# Fitting a minibinder to the helical face of a peptidoglycan transglycosylase

A tyrosine at the start of a helix rich in isoleucine, phenylalanine and basic residues is the landmark of this site. The target is a biosynthetic peptidoglycan transglycosylase from Erwiniaceae, and the binder is a helical protein of 93 residues. All structures and effects described here come from prediction and may not reflect real binding.

Target sequence: MNKDLFLIQYKMDTSQPDFDEIHYLIMALEDRRFMSHRGVDYKSIIREFFKKIRGKKHGGASTIDMQMVRTITNYKEITLKRKTYEIILAFSVNFKYSKKQIINCYLQNAYFGYDLIGLESACHKVYGKKSSDLNLHEKARIAAMLLRPRPKKPSEKWELAVKSRAAYAQSVRMRMENSN

Starting binder: SIDDLVDSAISSGSNPEDDLILLMSLAKDAYKAYKKSGSSSSKEEFKAVVRGFIRFMISLSSGGSYSEDDLEDIDEIEEEYEDVIEEEDEDDD

Folding the sequences together gives this model.
């Protein structure tokens, strides 16, 4: 654990830009309670755990904290032991760092597709713009690429999947705003 | 008891990965026992294991101590798992 915490500290940027709409779109798709939980969403984990043991279709329970840990430490195997370790490490990270630090560290290192590592690199290579200069549709598309990474040779099928996911992100984001 | 197991795991803290895996296994077994029997005693055992699981996870996030806010989180999570149990009973056609 100390080795992984050192690696995370090394990757963590002290610069903390304000939250942008692209962060809220990513939260809508990946972790709707990101701002309120302590690195793990107990309610989601319990719900998905019981769906799993019932044999029912289940979604993911991973938080942005857990996804950041997985991205930085580069865990490739999906085992119960590795999943448990991710949970414990996500708690430690959330205790030590702010939510702004965690999501920005995640996005700086996240995979958006072939030759698209990191949010700003992806925005630049796809649109020739900084993430902050993207319009709402462009932001939603980039956010959707976290779930639907762009392949080396994008197909029409991939384009439709990304468009669908981007529209969903905007719909969920609108509901999150109306709840306030 | 499950409470004694959780208390020991929290105080020792020596292998939290194995402790969490054990608690997840116990929760699975308690659920299956409750689903099979439907008895009030198996329901209470299941709730006790779920509470123990929640207590352990909160302990990991707070470094082994509870605050008044943590106690509210436990109550909210217990309420949530009761909804999960009720949802499964409704789905059990």
């Amino acid at each position: 654990m100390n080795k992984d915490l050192f690696l995370i500290q090394y990757k963590m940027d002290t610069s903390q830009p304000d939250f942008d709409e692209i962060h809220y779109l990513i939260m809508a798709l990946e972790d709707r309670r990101f701002m309120s939980h302590r690195g793990v969403d107990y309610k989601s984990i319990i719900r998905e755990f019981f769906k799993k043991i019932r044999g029912k279709k289940h979604g993911g329970a991973s938080t942005i904290d857990m996804q950041m840990v997985r991205t930085i430490t580069n865990y490739k195997e999906i085992t119960l032991k590795r999943k448990t370790y991710e949970i414990i490490l996500a708690f430690s990270v959330n205790f030590k760092y702010s939510k702004k630090q965690i999501i920005n560290c995640y996005l700086q290192n996240a995979y958006f597709g072939y030759d698209l590592i990191g949010l700003e690199s992806a925005c630049h290579k796809v649109y020739g713009k900084k993430s902050s200069d993207l319009n709402l549709h462009e932001k939603a598309r980039i956010a959707a690429m976290l779930l639907r990474p762009r392949p080396k040779k994008p197909s029409e099928k991939w384009e439709l999947a990304v468009k669908s996911r981007a529209a969903y992100a905007q719909s969920v984001r609108m509901r999150m705003e109306n709840s306030n | 008891s499950i409470d004694d197991l959780v208390d020991s795991a929290i105080s020792s803290g020596s292998n939290p990965e194995d402790d969490l895996i054990l608690l997840m296994s116990l929760a699975k077994d308690a659920y299956k026992a409750y689903k099979k029997s439907g008895s009030s005693s198996s329901k209470e055992e299941f709730k006790a294991v779920v509470r123990g699981f929640i207590r352990f996870m909160i302990s990991l996030s707070s470094g082994g101590s509870y605050s008044e806010d943590d106690l509210e989180d436990i109550d909210e999570i217990e309420e949530e798992y009761e909804d999960v149990i009720e949802e499964e009973d409704e789905d059990d056609d």

That tyrosine is the target's Tyr42. Its helix continues through Ile46, Phe49, Phe50 and Ile53, bordered by Lys43, Arg47 and Arg54, while another helix presents Leu80, Thr84, Ile88 and Phe91. The binder meets them with its helices 2, 3 and 4. Each round makes replacements in the reference, the best design so far.

## Round 1: Ala27→Asp + Lys28→Phe

This variant may well bind less tightly than the reference, according to the prediction. In binder helix 2, Ala27 grazes the target's Phe49 and Phe50, and Lys28 grazes its Ile53. The variant cannot be placed reliably. A carboxylate beside aromatic rings could be costly, but so could the bulky new phenylalanine. Both are dropped.

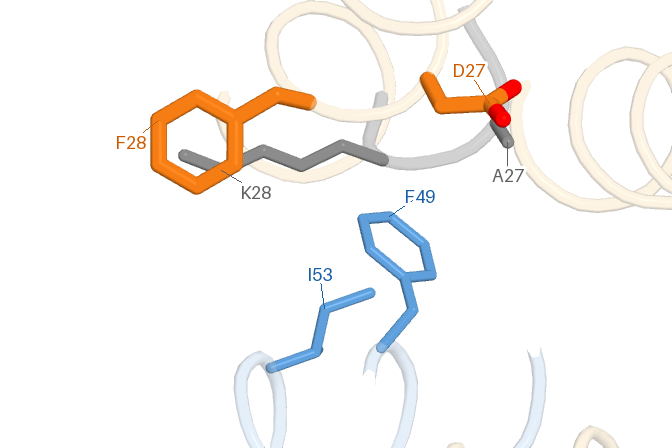
Ala27→Asp + Lys28→Phe near the target's Phe49 and Ile53, with old side chains gray, new ones orange and target residues blue. In every panel, a dashed line is a polar contact in that particular model; the text goes by what most predictions agree on, which may be fewer bonds.

## Round 2: Phe53→Trp

The predicted effect on affinity is beneficial. In binder helix 3, Phe53 rests against the target's Ile46; tryptophan keeps that contact and reaches Phe49 and Phe50. Binder Lys28 also meets target Phe49. The larger indole probably covers this hydrophobic surface more fully, and Trp53 enters the reference.

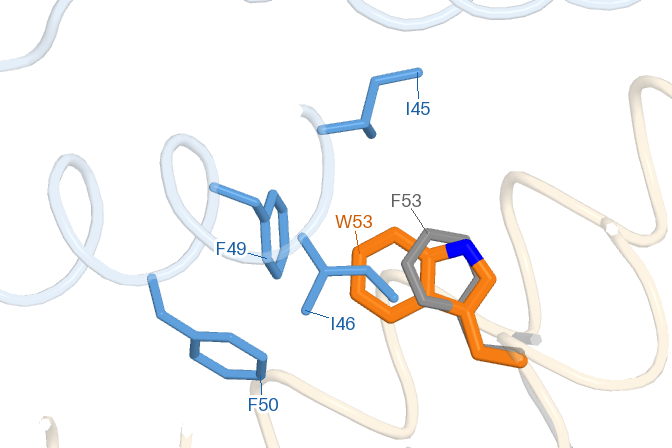
Phe53→Trp with the target's Ile45, Ile46, Phe49 and Phe50.

## Round 3: Ile21→Leu

The model suggests that this leaves affinity about where it was. Ile21, in binder helix 2, lies against the target's Lys81 and Thr84. Leucine adds target Leu80, while binder Pro16 loses target Ile88. Gain and loss may cancel, and the reference stands.

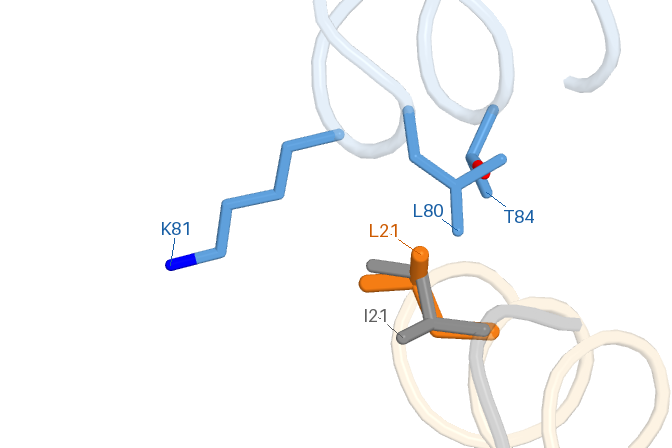
Ile21→Leu with the target's Leu80, Lys81 and Thr84.

## Round 4: Ile58→Phe

The modelled interaction loses strength against the reference. Ile58, in binder helix 3, sits against the target's Tyr42, and with phenylalanine there is no dependable pose. A rigid ring may not fit where the compact aliphatic side chain does, so Ile58 stays.

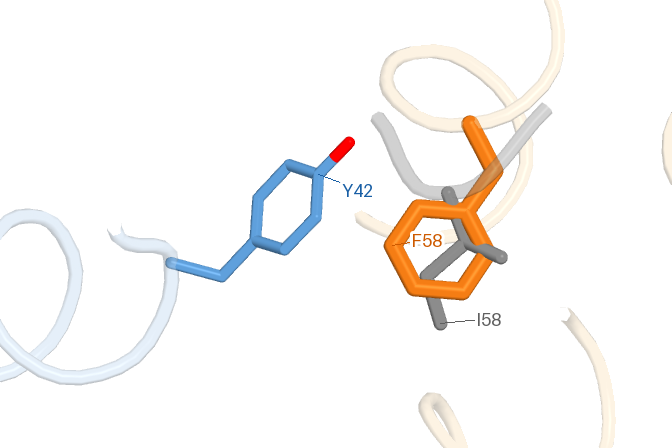
Ile58→Phe beside the target's Tyr42.

## Round 5: Glu17→Trp + Met24→Phe

This variant is predicted to bind far less tightly than the reference. In binder helix 2, Glu17 lies along the target's Thr84, Tyr85 and Ile88, and Met24 touches its Phe49 and Leu80. The variant finds no convincing placement. Exchanging flexible chains for rings may crowd the interface, though either replacement could be responsible. Neither is kept.

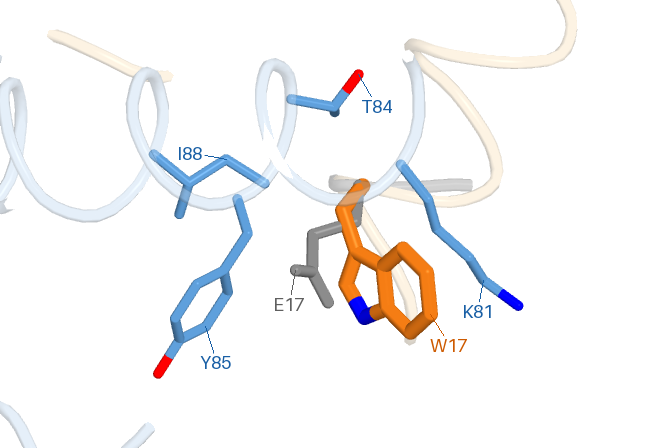
Glu17→Trp with the target's Lys81, Thr84, Tyr85 and Ile88.

## Round 6: Glu88→Leu

Essentially no effect on affinity is expected. Glu88, in binder helix 4, only brushes the target's Arg54 in this reference. Leucine settles against that arginine, whose long stem can accept a hydrophobic partner, but the closer contact brings no evident benefit. The reference is unchanged.

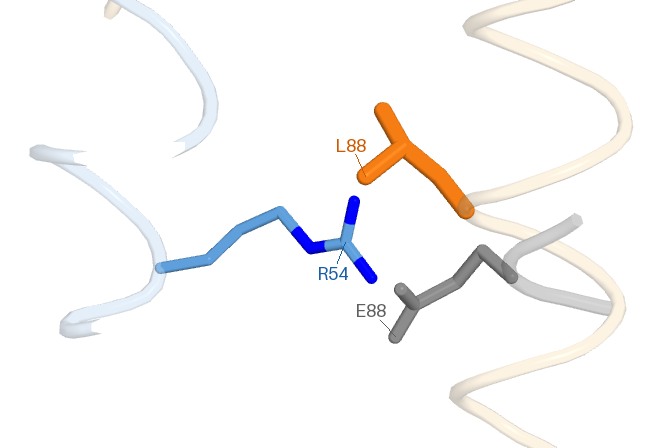
Glu88→Leu beside the target's Arg54, with the old binder laid onto the new pose.

## Round 7: Leu20→Gln

The model puts affinity lower than before. Leu20, in binder helix 2, spans the target's Thr84 and Ile88, whereas glutamine holds only Thr84. Binder Tyr31, Val50 and Trp53 all lose target Phe50. Binder Ile85 picks it up, and Ala27 and Trp53 gain target Phe49 and Ile45 respectively. An amide seems a poor substitute on this nonpolar patch, and Leu20 remains.

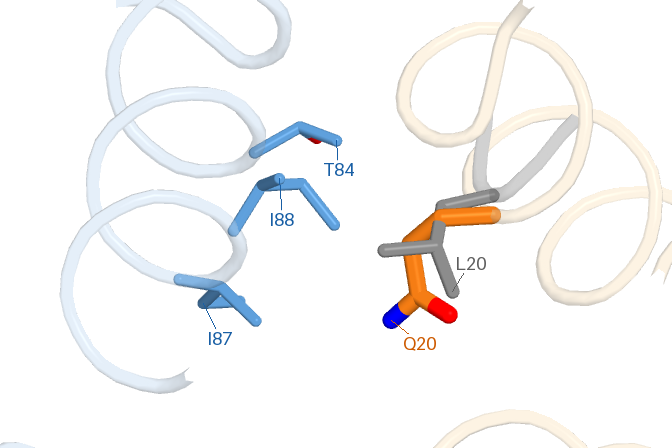
Leu20→Gln with the target's Thr84, Ile87 and Ile88.

## Round 8: Ile21→Gln + Ala27→Val

The predicted interaction roughly keeps the strength of the reference. Binder Gln21 retains the isoleucine's contacts with the target's Lys81 and Thr84. Val27 engages target Phe49 and Phe50, where alanine only skims Phe50. Meanwhile binder Val50 and Trp53 lose Phe50, and Pro16 loses target Ile88. Contacts appear to be redistributed without net gain, and the pair is set aside.

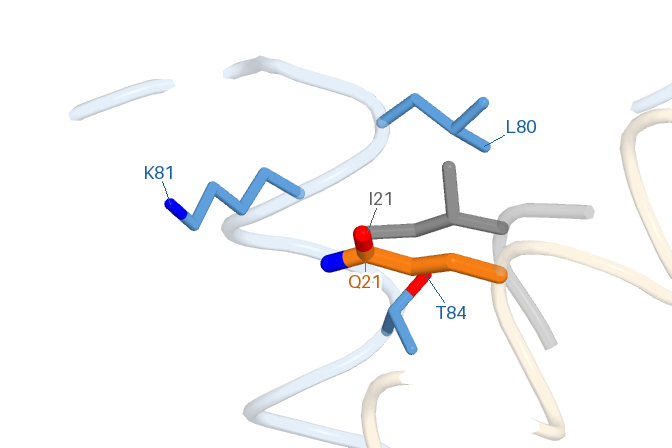
Ile21→Gln with the target's Leu80, Lys81 and Thr84.

## Round 9: Tyr81→Leu

Taken alone, this variant may well bind more tightly than the reference in the model. Neither tyrosine nor leucine at this position in binder helix 4 touches the target consistently, so the contacts offer no explanation. Leucine might help the helix form or settle against its neighbours. Leu81 is carried forward.

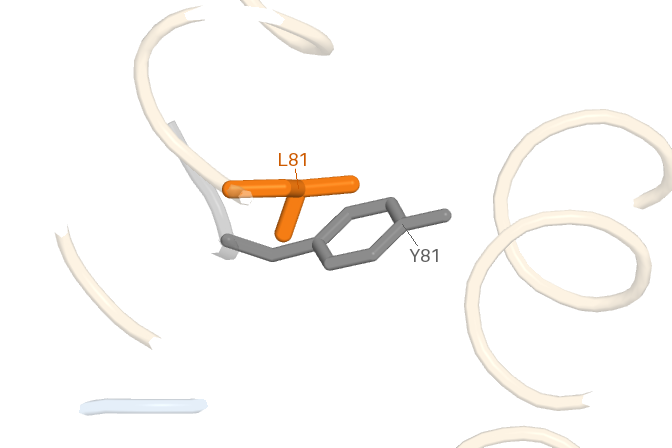
Tyr81→Leu, with no target residue close enough to be drawn.

## Round 10: Trp53→Tyr

The predicted effect on affinity is strongly detrimental. Binder Trp53 now covers the target's Ile45, Ile46 and Phe49, and tyrosine retains only Ile46. Binder Pro16 and Tyr31 also lose target Ile88 and Phe50 respectively. As with the original phenylalanine, the smaller ring covers less, and the hydroxyl may be an added burden in nonpolar surroundings. Trp53 stays.

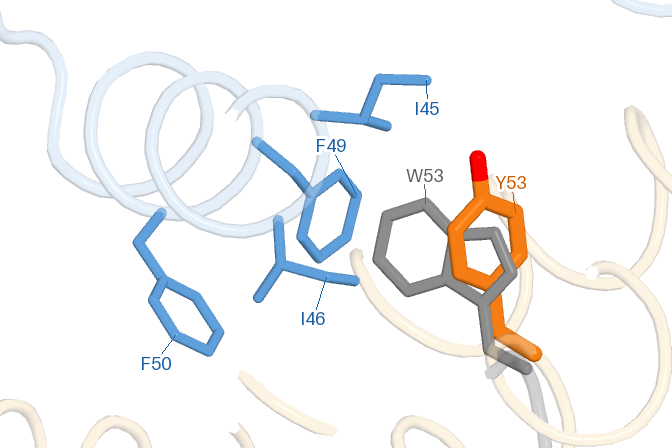
Trp53→Tyr with the target's Ile45, Ile46, Phe49 and Phe50.

## Round 11: Leu60→Pro + Ser65→Asp

The model suggests that these leave affinity much lower than before. Leu60, in binder helix 3, leans on the target's Phe91, while Ser65 sits in a loop without a stable target contact. The variant has no trustworthy pose. Proline, which lacks the backbone NH a helix needs, is the likelier cause, but its effect is not isolated. Both are discarded.

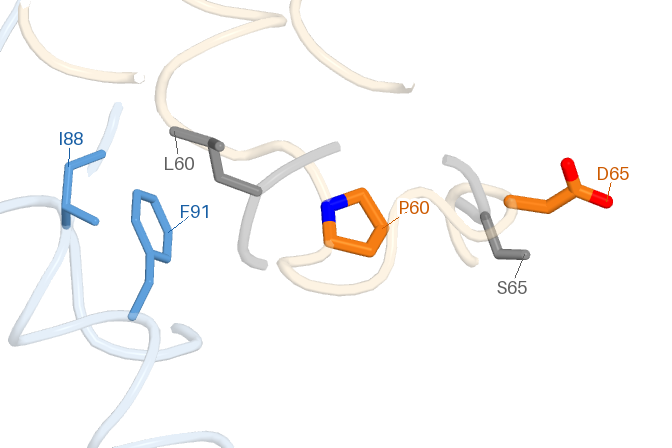
Leu60→Pro + Ser65→Asp near the target's Ile88 and Phe91, with the variant laid onto the earlier design's pose.

## Round 12: Ile21→Lys + Trp53→Phe

The modelled interaction loses a great deal of strength. In the reference, binder Ile21 touches the target's Leu80 and Thr84, and Trp53 its Ile45, Ile46 and Phe49. The variant cannot be docked with confidence. Phenylalanine reverses the gain of round 2, and lysine may add repulsion near target Lys81, though their shares are unknown. The reference holds.

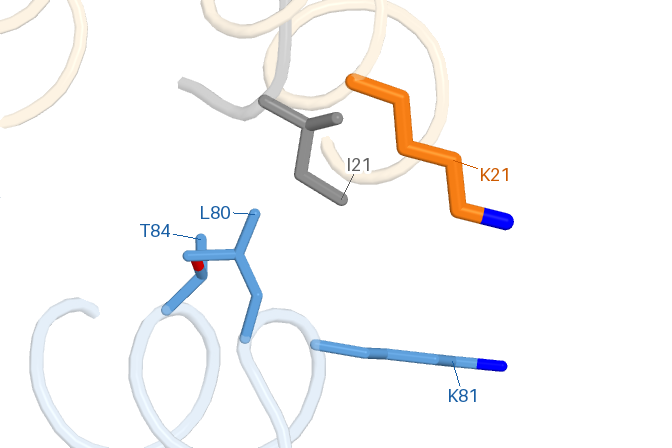
Ile21→Lys with the target's Leu80, Lys81 and Thr84.

## Round 13: Glu80→Arg

Taken alone, this variant is expected to bind far less tightly than the reference. Glu80, in binder helix 4, forms a salt bridge with the target's Arg47; with arginine, no reliable complex emerges. The reversal presumably turns attraction into repulsion beside target Arg47 and Lys43. Glu80 is retained.

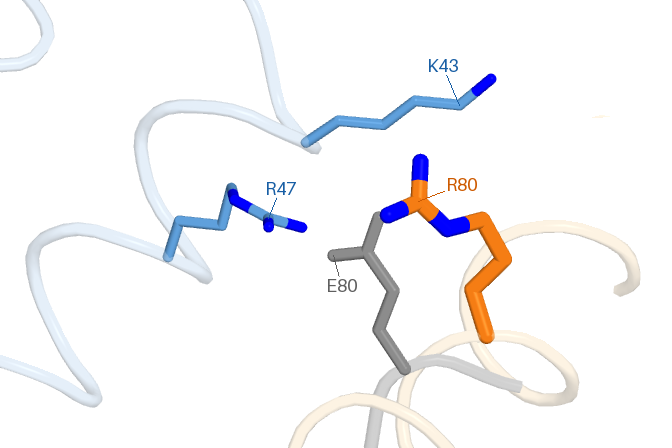
Glu80→Arg with the target's Lys43 and Arg47.

## Round 14: Ser61→His

The expected effect on affinity is detrimental. Ser61, in binder helix 3, touches the target's Arg38 and Phe91. Histidine keeps both and adds a hydrogen bond to target Asn94, so the contacts do not account for the loss. The ring may cost more to accommodate than the bond repays. Ser61 stays.

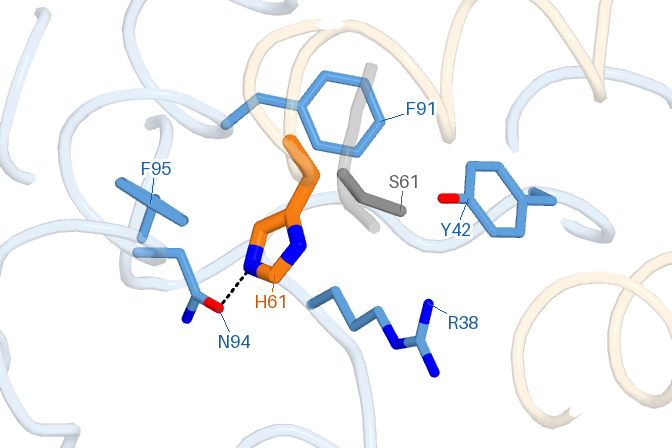
Ser61→His with the target's Arg38, Tyr42, Phe91, Asn94 and Phe95.

## Round 15: Glu88→Leu

The model suggests that this leaves affinity higher than before. Here binder Glu88 has a salt bridge with the target's Arg54, which leucine trades for a light touch on target Ile53. Binder Tyr31 gains a hydrogen bond to that isoleucine's backbone, Phe46 also meets it, and Leu20 reaches target Ile87. Binder Met24, Lys28 and Tyr31 lose target Phe49, Ile53 and Phe50 respectively.

The same replacement was neutral in round 6, before the binder carried Leu81. Its benefit may therefore depend on that background, and on a resettling of the wider interface. Leu88 joins the reference.

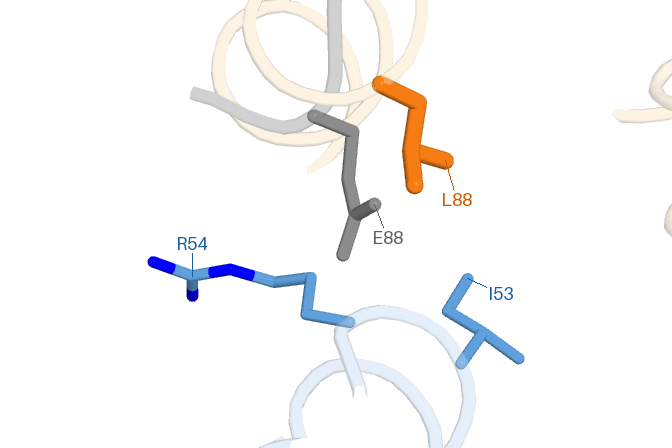
Glu88→Leu with the target's Ile53 and Arg54.

## Round 16: Ile21→Leu + Ile77→Leu

The predicted interaction gains strength over the reference. Binder Leu21 again adds the target's Leu80 to Lys81 and Thr84. In binder helix 4, Leu77 keeps target Ile46 and Arg47 but gives up the isoleucine's contacts with Lys43 and Phe50. Binder Ile54 shifts from target Tyr42 to Ile46, Met57 from Ile46 to Ile87, and Leu20 gains target Ile88 as Pro16 loses it.

Leucine's different branching may let the helices seat better. Leu21 alone was neutral in round 3, but in another background, so neither replacement can take sole credit. Both are kept.

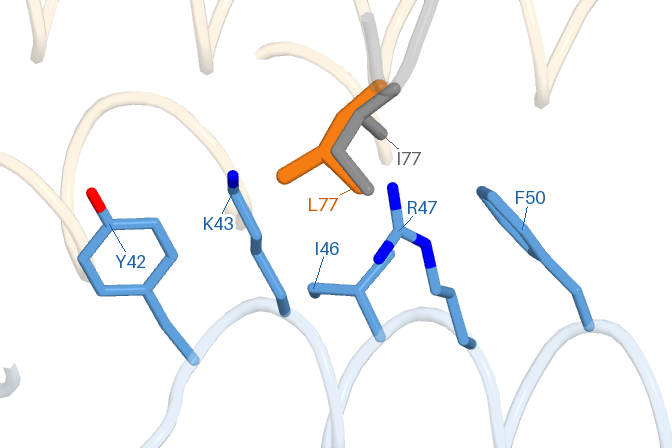
Ile77→Leu with the target's Tyr42, Lys43, Ile46, Arg47 and Phe50.

## The final design

The best design overall carries Ile21→Leu + Phe53→Trp + Ile77→Leu + Tyr81→Leu + Glu88→Leu. It is predicted to bind far more tightly than the starting binder, with a confidently modelled interface.

Final binder: SIDDLVDSAISSGSNPEDDLLLLMSLAKDAYKAYKKSGSSSSKEEFKAVVRGWIRFMISLSSGGSYSEDDLEDIDELEEELEDVIEELDEDDD

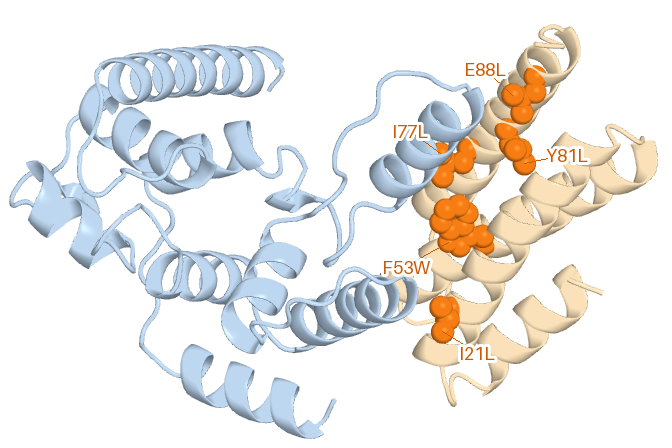
The final complex, with the target pale blue, the binder pale orange and side chains that differ from the start as orange spheres.

## What this target wants

The predictions favor a hydrophobic centre, with tryptophan at binder position 53 covering the target's Ile45, Ile46 and Phe49. Aliphatic side chains suit the surrounding surface: binder Leu20 against target Thr84, Ile87 and Ile88, Leu21 against Leu80, and Met57 and Ile58 against Tyr42. Binder Leu60 and the small Ser61 meet target Phe91.

Along binder helix 4, the predictions favor leucines interspersed with acids. In the final model, Leu77 meets target Ile46, Leu81 reaches Phe50, and Leu88 lies against Ile53 and Arg54. Binder Asp73, Glu76 and Glu80 pair with target Lys43 and Arg47, and Glu87 with Arg54 and Lys56, although of these acids only Glu80 was tested.

The predictions disfavor a positive charge at binder position 80, glutamine at 20, smaller rings at 53, and added rings at 58 or 61. Proline at 60, aspartate at 27, lysine at 21 and rings at 17, 24 or 28 deserve caution, but each appeared only as part of a pair. Throughout, the fit of the whole interface seems to matter more than any added contact, so a neutral replacement can be worth trying again once its neighbours change.